Biochemist: An aspartate in an acidic loop of our target, a tail assembly chaperone from Enterobacterales, faces an arginine of an antibody Fv.

The target reads: MPKITVKEQSAPQPAASQEEKTVLTDSKGRHITLRELDPLEESRIFIAVGAANAANHTYMSGYAFPAAMVESIDDIDYQIPVNQAQIDGRLKHLGREGMLAIREYMIDAMKNAGLGASEDDVEQAAKN

The starting Fv reads: VH: QITLKESGPTLVKPTQTLTLTCTFSGFVLDDELISVSWIRQPPGKALEWLASIDADDEKYNNPSLKSRLTVTKDTSKNQVVLTMTNMDPVDTATYYCARTVIHPDGTKSIAIWGQGTLVTVSS VL: DIQMTQSPSSLSTSVGDRVTITCRASQDISNYLAWYQQKPGKAPKLLIYAADTLKSGVASRFSGSGSGTDFTFTISSLQPEDVATYFCQQNYDDAYTFGQGTKLEIK

In silico complex, binder last:
Amino acid sequence: MPKITVKEQSAPQPAASQEEKTVLTDSKGRHITLRELDPLEESRIFIAVGAANAANHTYMSGYAFPAAMVESIDDIDYQIPVNQAQIDGRLKHLGREGMLAIREYMIDAMKNAGLGASEDDVEQAAKN
Amino acid sequence: QITLKESGPTLVKPTQTLTLTCTFSGFVLDDELISVSWIRQPPGKALEWLASIDADDEKYNNPSLKSRLTVTKDTSKNQVVLTMTNMDPVDTATYYCARTVIHPDGTKSIAIWGQGTLVTVSS
Amino acid sequence: DIQMTQSPSSLSTSVGDRVTITCRASQDISNYLAWYQQKPGKAPKLLIYAADTLKSGVASRFSGSGSGTDFTFTISSLQPEDVATYFCQQNYDDAYTFGQGTKLEIK
């Protein structure tokens, strides 16, 4: 269940500098490049997985969003997914090694930044 | 960083056998989405695919050259070897090895190329 | 045996102009087509795969379109560094076939 906040910070002015991409190295030595999803893109992931999966916070946080964040695995590029099959195929290519790398990154990023999710949500996503 | 590099003789006499080695780094040829391909380009002319080998040791040869080509791999050395028999002056070309990938939608491309090596066939 | 016919064979135009190169397959190859850029003395570089999908790290002025037998490669605004030979390549069957290339020059 998403939290409702009473105050919202003004949108920051777009940075003049080029956005730096996050690149992970998994235990197989593959380079996994992650993209940042803006709110419109995030909302479209809910549509891509269908209503049943969209209601499942653990699935969304632990699988769908991590998969959607993948921009590339080595020289194989991935677009923002528009359906469940694209998410499933990407999860299959990532495998245990790729997913672990992403989960470790997400735990570290959430702990350092405190953005978007509670510690319980981060811990639950990591256990999946 | 993924790289591929061709090595072998740069001058071959007609009728001789050419052996080229592709040494690659940054990946191991053990992923079903990946293959290593050989492509050549005569000076000033179009690219011509020669052969490919994938992680399952499945081999694909250009039908017009099939009887002259052998492609093999040594996974422990990260090498793929091309052998081409009965060389002729028309086979003078730059020879490339390259990493071919299968994309999420099932299409393929030759994603990363070596620098190429010029092989001249003359007496 | 699938043949690829590329047009024009050469093209000379000005910086900032829109460039269009076409490629025609001898049979329906769906979207199994890639575009490569090759600068003199260098190996080809993949720009576009699946007919219309831009490879990551490739400038957005490059685009591709088409399906079936007719394909188009476009540079929306030509830059000086785009001087090269451009090749299409089908990957529908087990044998890759390249177009003969289009040499692009600046006037």

Structural biologist: That is Asp75. Target residues go unprefixed, H: and L: mark the heavy and light chains, and numbering is sequential along each. Every structure and outcome here is computed, with nothing measured in a lab.

Biochemist: Each step alters the best design so far, the parent. We begin with H: aspartate 31 to arginine and H: arginine 99 to lysine. H:Asp31 grazes His93, while H:Arg99, in CDR-H3, forms a salt bridge with Asp75. Harmful or helpful?

Structural biologist: Very harmful, the prediction suggests. No reliable pose emerges. Lysine may not reproduce arginine's broad contact with a carboxylate, though either change could be responsible.

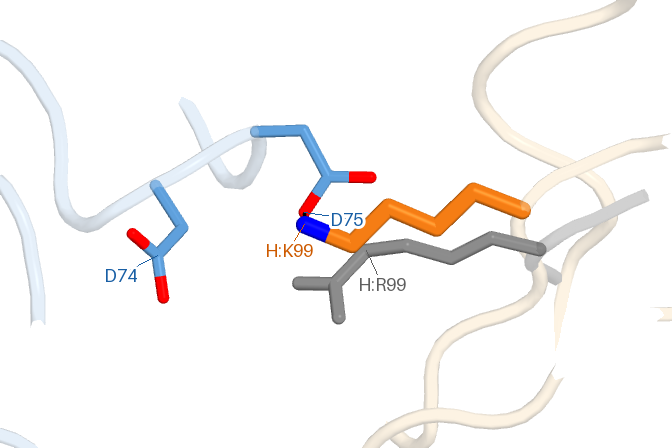
H: arginine 99 to lysine near Asp74 and Asp75, with the old side chain gray, the new orange and the target blue. Only one of the repeated predictions is pictured each time, with dashes for its possible hydrogen bonds; some don't hold up in repeat predictions, and the text doesn't count them.

Biochemist: H:Pro104, in CDR-H3, rests against Ile76 and Tyr78. How would you characterise H: proline 104 to leucine?

Structural biologist: Impaired binding is predicted, and the placement becomes uncertain. Proline's ring probably shapes the loop to fit those hydrophobic residues.

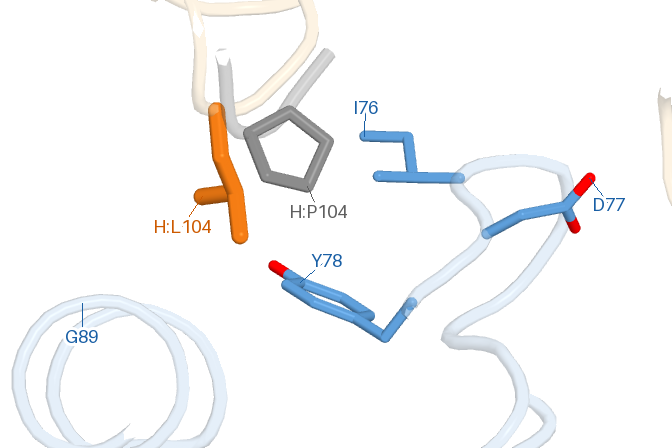
H: proline 104 to leucine, overlaid on the parent's pose near Ile76 and Tyr78.

Biochemist: Neighbouring H:His103 has no stable contact. Would H: histidine 103 to tyrosine cost the Fv its grip?

Structural biologist: Yes, its modelled grip loosens sharply, leaving no dependable pose. The contacts don't explain why.

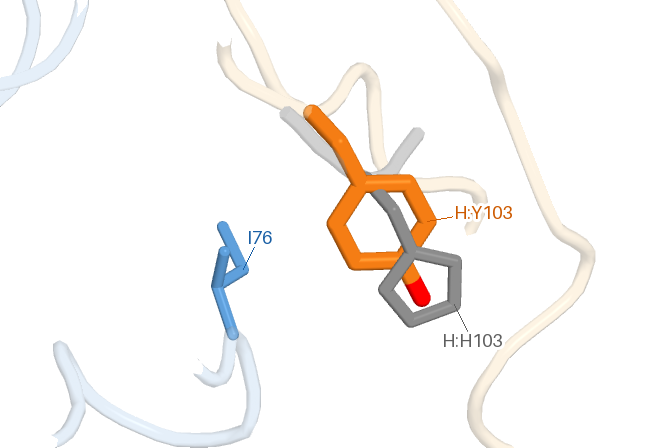
H: histidine 103 to tyrosine, with Ile76.

Biochemist: Estimate the effect of H: aspartate 31 to glycine, H: valine 101 to arginine and L: serine 56 to asparagine. The old residues respectively brush His93, lean on Ile76 and hydrogen-bond to Asp77.

Structural biologist: They likely impair predicted binding severely. No convincing complex forms. Arginine may be too large and polar beside Ile76, but its effect isn't isolated.

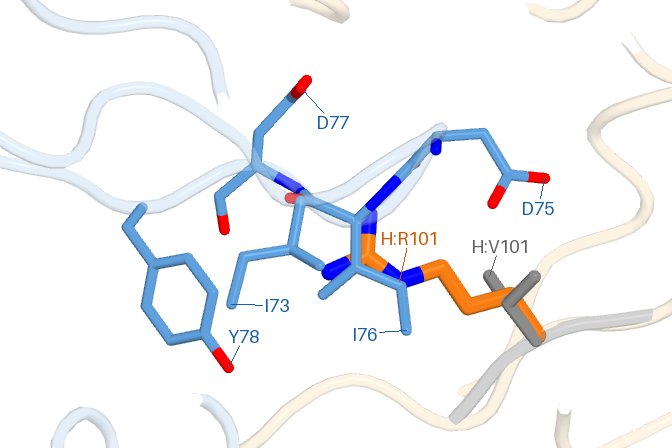
H: valine 101 to arginine, overlaid on the parent's pose near Asp75, Ile76 and Asp77.

Biochemist: Take H: isoleucine 34 to valine, L: serine 56 to phenylalanine and L: asparagine 91 to serine. H:Ile34 skims Ile76, L:Ser56 in CDR-L2 hydrogen-bonds to Asp77, and L:Asn91 has no lasting contact. Harmful or helpful?

Structural biologist: Helpful, by the prediction, so all three carry forward. L:Phe56 keeps a backbone hydrogen bond to Asp77 and lies against Glu71, Asp77, Tyr78 and Gln79. The other two lack steady contacts, so the ring's wider packing is a plausible but unproven cause.

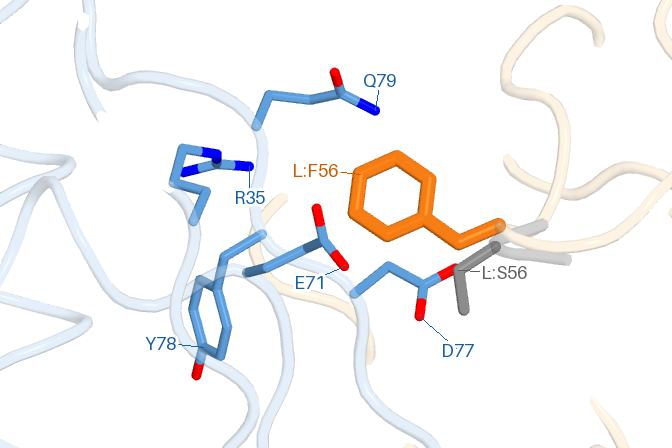
L: serine 56 to phenylalanine among Glu71, Asp77, Tyr78 and Gln79.

Biochemist: Characterise H: arginine 99 to lysine and H: isoleucine 112 to phenylalanine, both at Asp75 contacts, together with L: phenylalanine 56 to tyrosine on that Tyr78 patch.

Structural biologist: Greatly impaired binding is expected, with no trustworthy pose. The lysine is again a suspect, though either larger side chain might crowd the interface.

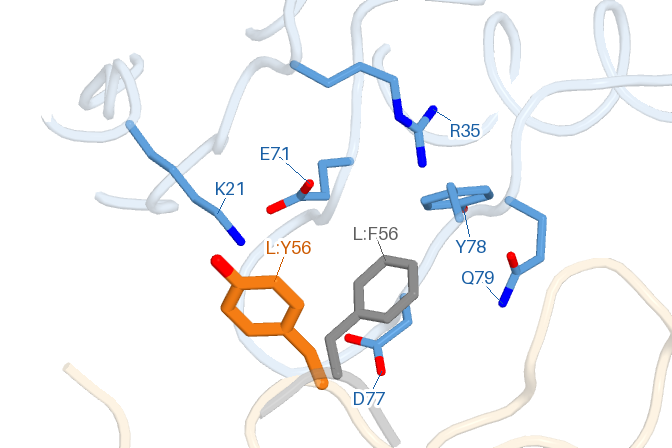
L: phenylalanine 56 to tyrosine, overlaid on the parent's pose near Glu71, Asp77, Tyr78 and Gln79.

Biochemist: L:Thr53, in CDR-L2, just reaches Gln79. Would L: threonine 53 to leucine loosen the grip?

Structural biologist: No, the predicted grip tightens, and this becomes the parent. Leucine makes no consistent target contact, so the gain is unexplained.

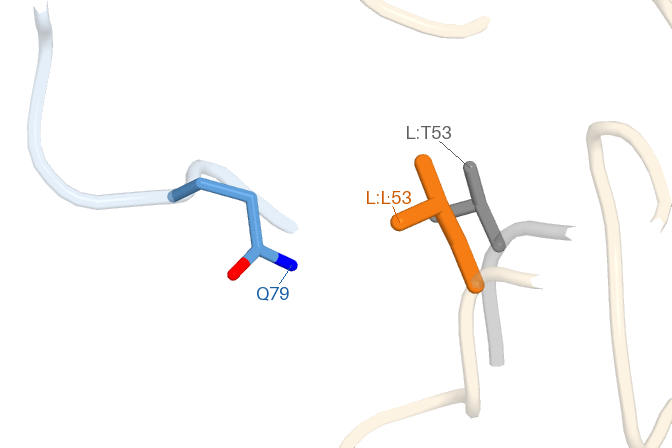
L: threonine 53 to leucine, with Gln79.

Biochemist: What is your estimate for H: arginine 99 to glutamate, at the Asp75 salt bridge?

Structural biologist: It likely impairs binding greatly in the model, and no pose is credible. An attractive charge pair presumably becomes a repulsive one.

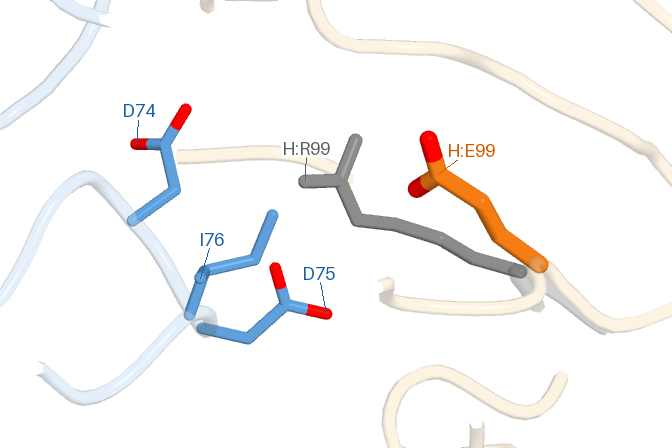
H: arginine 99 to glutamate, overlaid on the parent's pose near Asp74, Asp75 and Ile76.

Biochemist: Consider H: arginine 99 to glycine at that same bridge, with L: leucine 54 to glycine and L: lysine 55 to alanine. L:Leu54 grazes Asp77; L:Lys55 salt-bridges Asp77 and hydrogen-bonds to Asp75's backbone. Harmful or helpful?

Structural biologist: Apparently very harmful. The predicted placement is unreliable. Removing two positive charges from beside an acidic loop is the probable cause, and the glycines may also slacken the binder's loops.

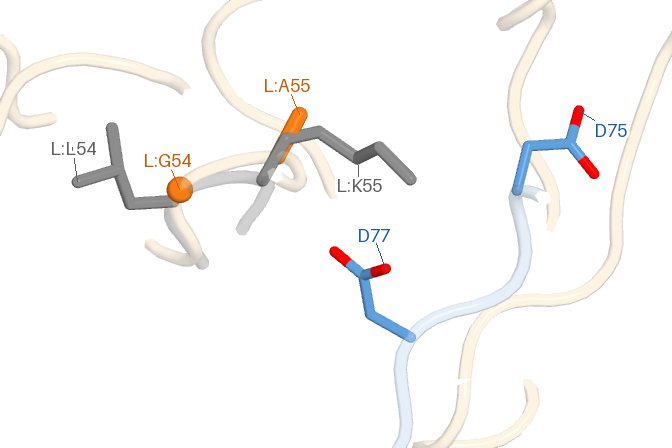
L: lysine 55 to alanine and L: leucine 54 to glycine, overlaid on the parent's pose near Asp75 and Asp77.

Biochemist: H:Gly26, in CDR-H1, has no regular target partner. Characterise H: glycine 26 to glutamate.

Structural biologist: Predicted binding is about unchanged, so the parent stays. Glutamate only brushes Gly29, probably too lightly to matter.

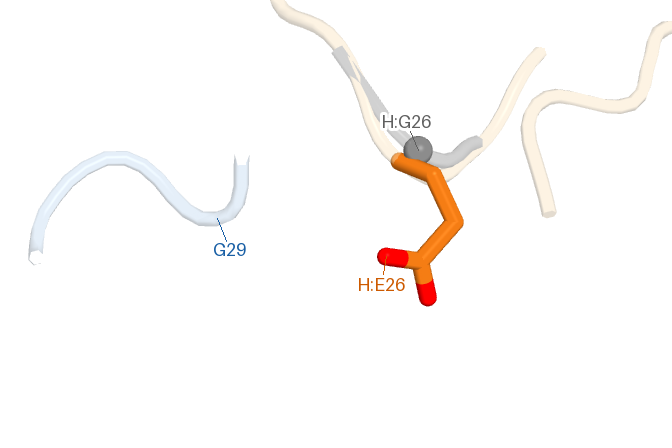
H: glycine 26 to glutamate, with Gly29.

Biochemist: Now H: aspartate 30 to tyrosine, H: glutamate 32 to threonine and L: tyrosine 49 to isoleucine. In CDR-H1, H:Asp30 lacks steady contacts and H:Glu32 salt-bridges Lys92; framework L:Tyr49 skims Asp77 and Gln79. Would this variant lose grip?

Structural biologist: Yes, its computed grip loosens greatly. The salt bridge and L:Tyr49's contacts vanish, while H:Tyr30 merely grazes Lys28. The lost charge pair may contribute, but the three effects can't be separated.

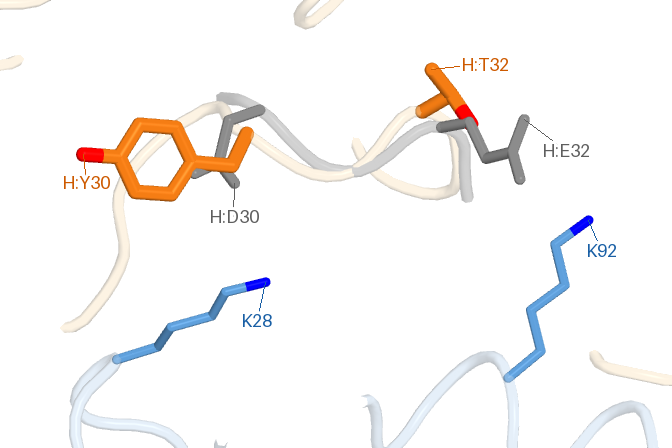
H: glutamate 32 to threonine and H: aspartate 30 to tyrosine, with Lys28 and Lys92.

Biochemist: In CDR-H3, H:Val101 sits against Ile76 and H:Ala111 against Asp75. Your estimate for H: valine 101 to isoleucine with H: alanine 111 to serine?

Structural biologist: The pair likely improves predicted binding, and both enter the parent. H:Ile101 reaches Asp75 as well as Ile76, and H:Ser111 adds a hydrogen bond to Asp75. Fuller packing, a hydroxyl partner for the carboxylate, or both could explain it.

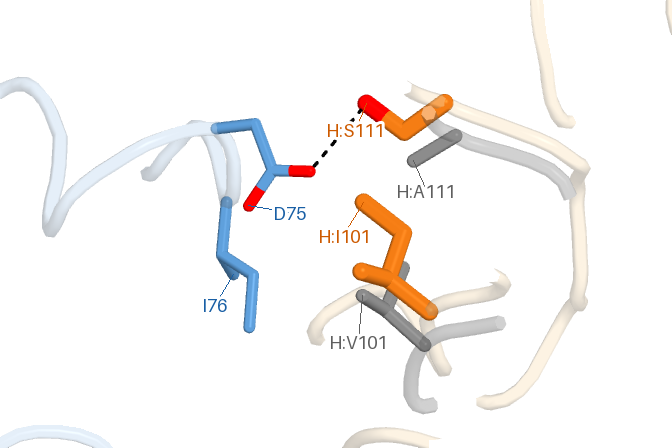
H: valine 101 to isoleucine and H: alanine 111 to serine, with Asp75 and Ile76.

Biochemist: H:Ser109, in the same loop, makes no persistent contact. Is H: serine 109 to alanine harmful or helpful?

Structural biologist: Harmful, going by the prediction. Alanine also lacks a target partner, and H:Pro104 gains contact with Asp77, which doesn't explain a loss. Perhaps the hydroxyl supports the loop's shape.

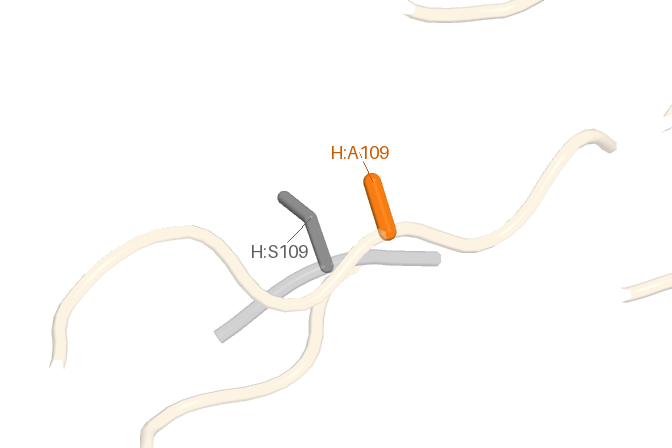
H: serine 109 to alanine, with no target residue near enough to draw.

Biochemist: H:Ile101 touches Asp75 and Ile76, and H:Ile112 touches Asp75. Characterise H: isoleucine 101 to glutamate with H: isoleucine 112 to lysine.

Structural biologist: Severely impaired binding is predicted, without a settled pose. Burying new charges where hydrophobic side chains fitted is probably costly, and glutamate may repel Asp75.

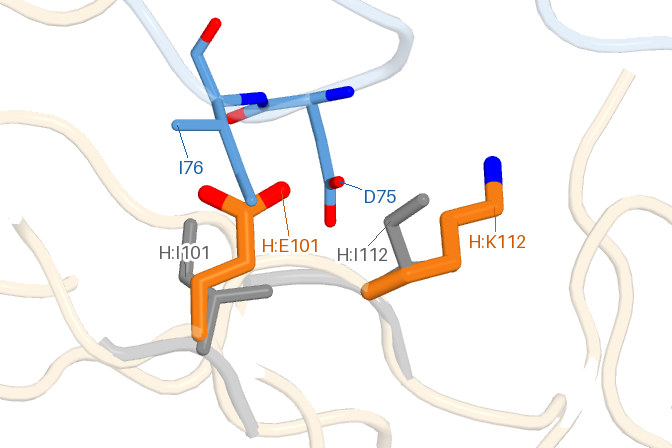
H: isoleucine 101 to glutamate and H: isoleucine 112 to lysine, overlaid on the parent's pose near Asp75 and Ile76.

Biochemist: In this parent, H:Asp31 of CDR-H1 hydrogen-bonds to His93, on a target helix. Does H: aspartate 31 to serine improve, impair or maintain binding?

Structural biologist: It likely maintains modelled binding, and the parent stays. The hydrogen bond disappears, suggesting it contributes little.

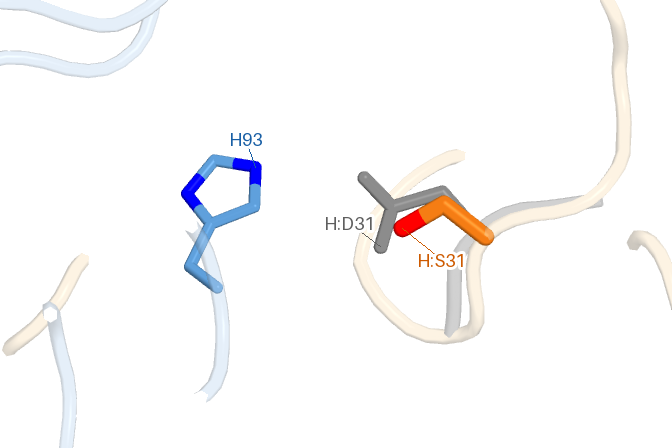
H: aspartate 31 to serine, with His93.

Biochemist: Which design comes out best?

Structural biologist: The one carrying H:Val34, H:Ile101, H:Ser111, L:Leu53, L:Phe56 and L:Ser91, predicted to bind far better than the start, with a confidently modelled interface.

It reads: VH: QITLKESGPTLVKPTQTLTLTCTFSGFVLDDELVSVSWIRQPPGKALEWLASIDADDEKYNNPSLKSRLTVTKDTSKNQVVLTMTNMDPVDTATYYCARTIIHPDGTKSISIWGQGTLVTVSS VL: DIQMTQSPSSLSTSVGDRVTITCRASQDISNYLAWYQQKPGKAPKLLIYAADLLKFGVASRFSGSGSGTDFTFTISSLQPEDVATYFCQQSYDDAYTFGQGTKLEIK

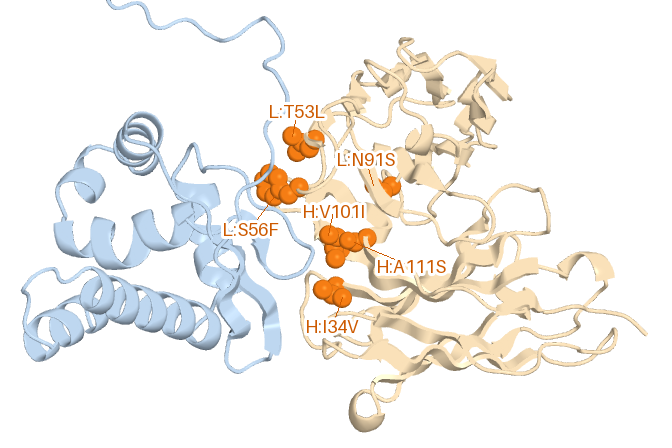
The final complex, with the target pale blue, the binder pale orange and side chains that differ from the start as orange spheres.

Biochemist: So what does this target want from a binder?

Structural biologist: The predictions favor positive partners for its acidic loop: H:Arg99 at Asp75 and L:Lys55 at Asp77. Around them they favor snug hydrophobic packing, with H:Ile101 and H:Ile112 against Asp75, and H:Pro104 against Ile76 and Tyr78. A small hydrogen-bond donor, H:Ser111, and an aromatic ring, L:Phe56, also appear to suit the site, though each arrives alongside other changes. H:Ile2 on Asp74 and H:Leu33 on Ile76 and His93 add packing but are never varied.

They argue against reversing H:Arg99's charge, and probably against replacing it at all or putting charges into the hydrophobic positions. Even H:His103 and H:Ser109, which lack steady target contacts, look best left alone.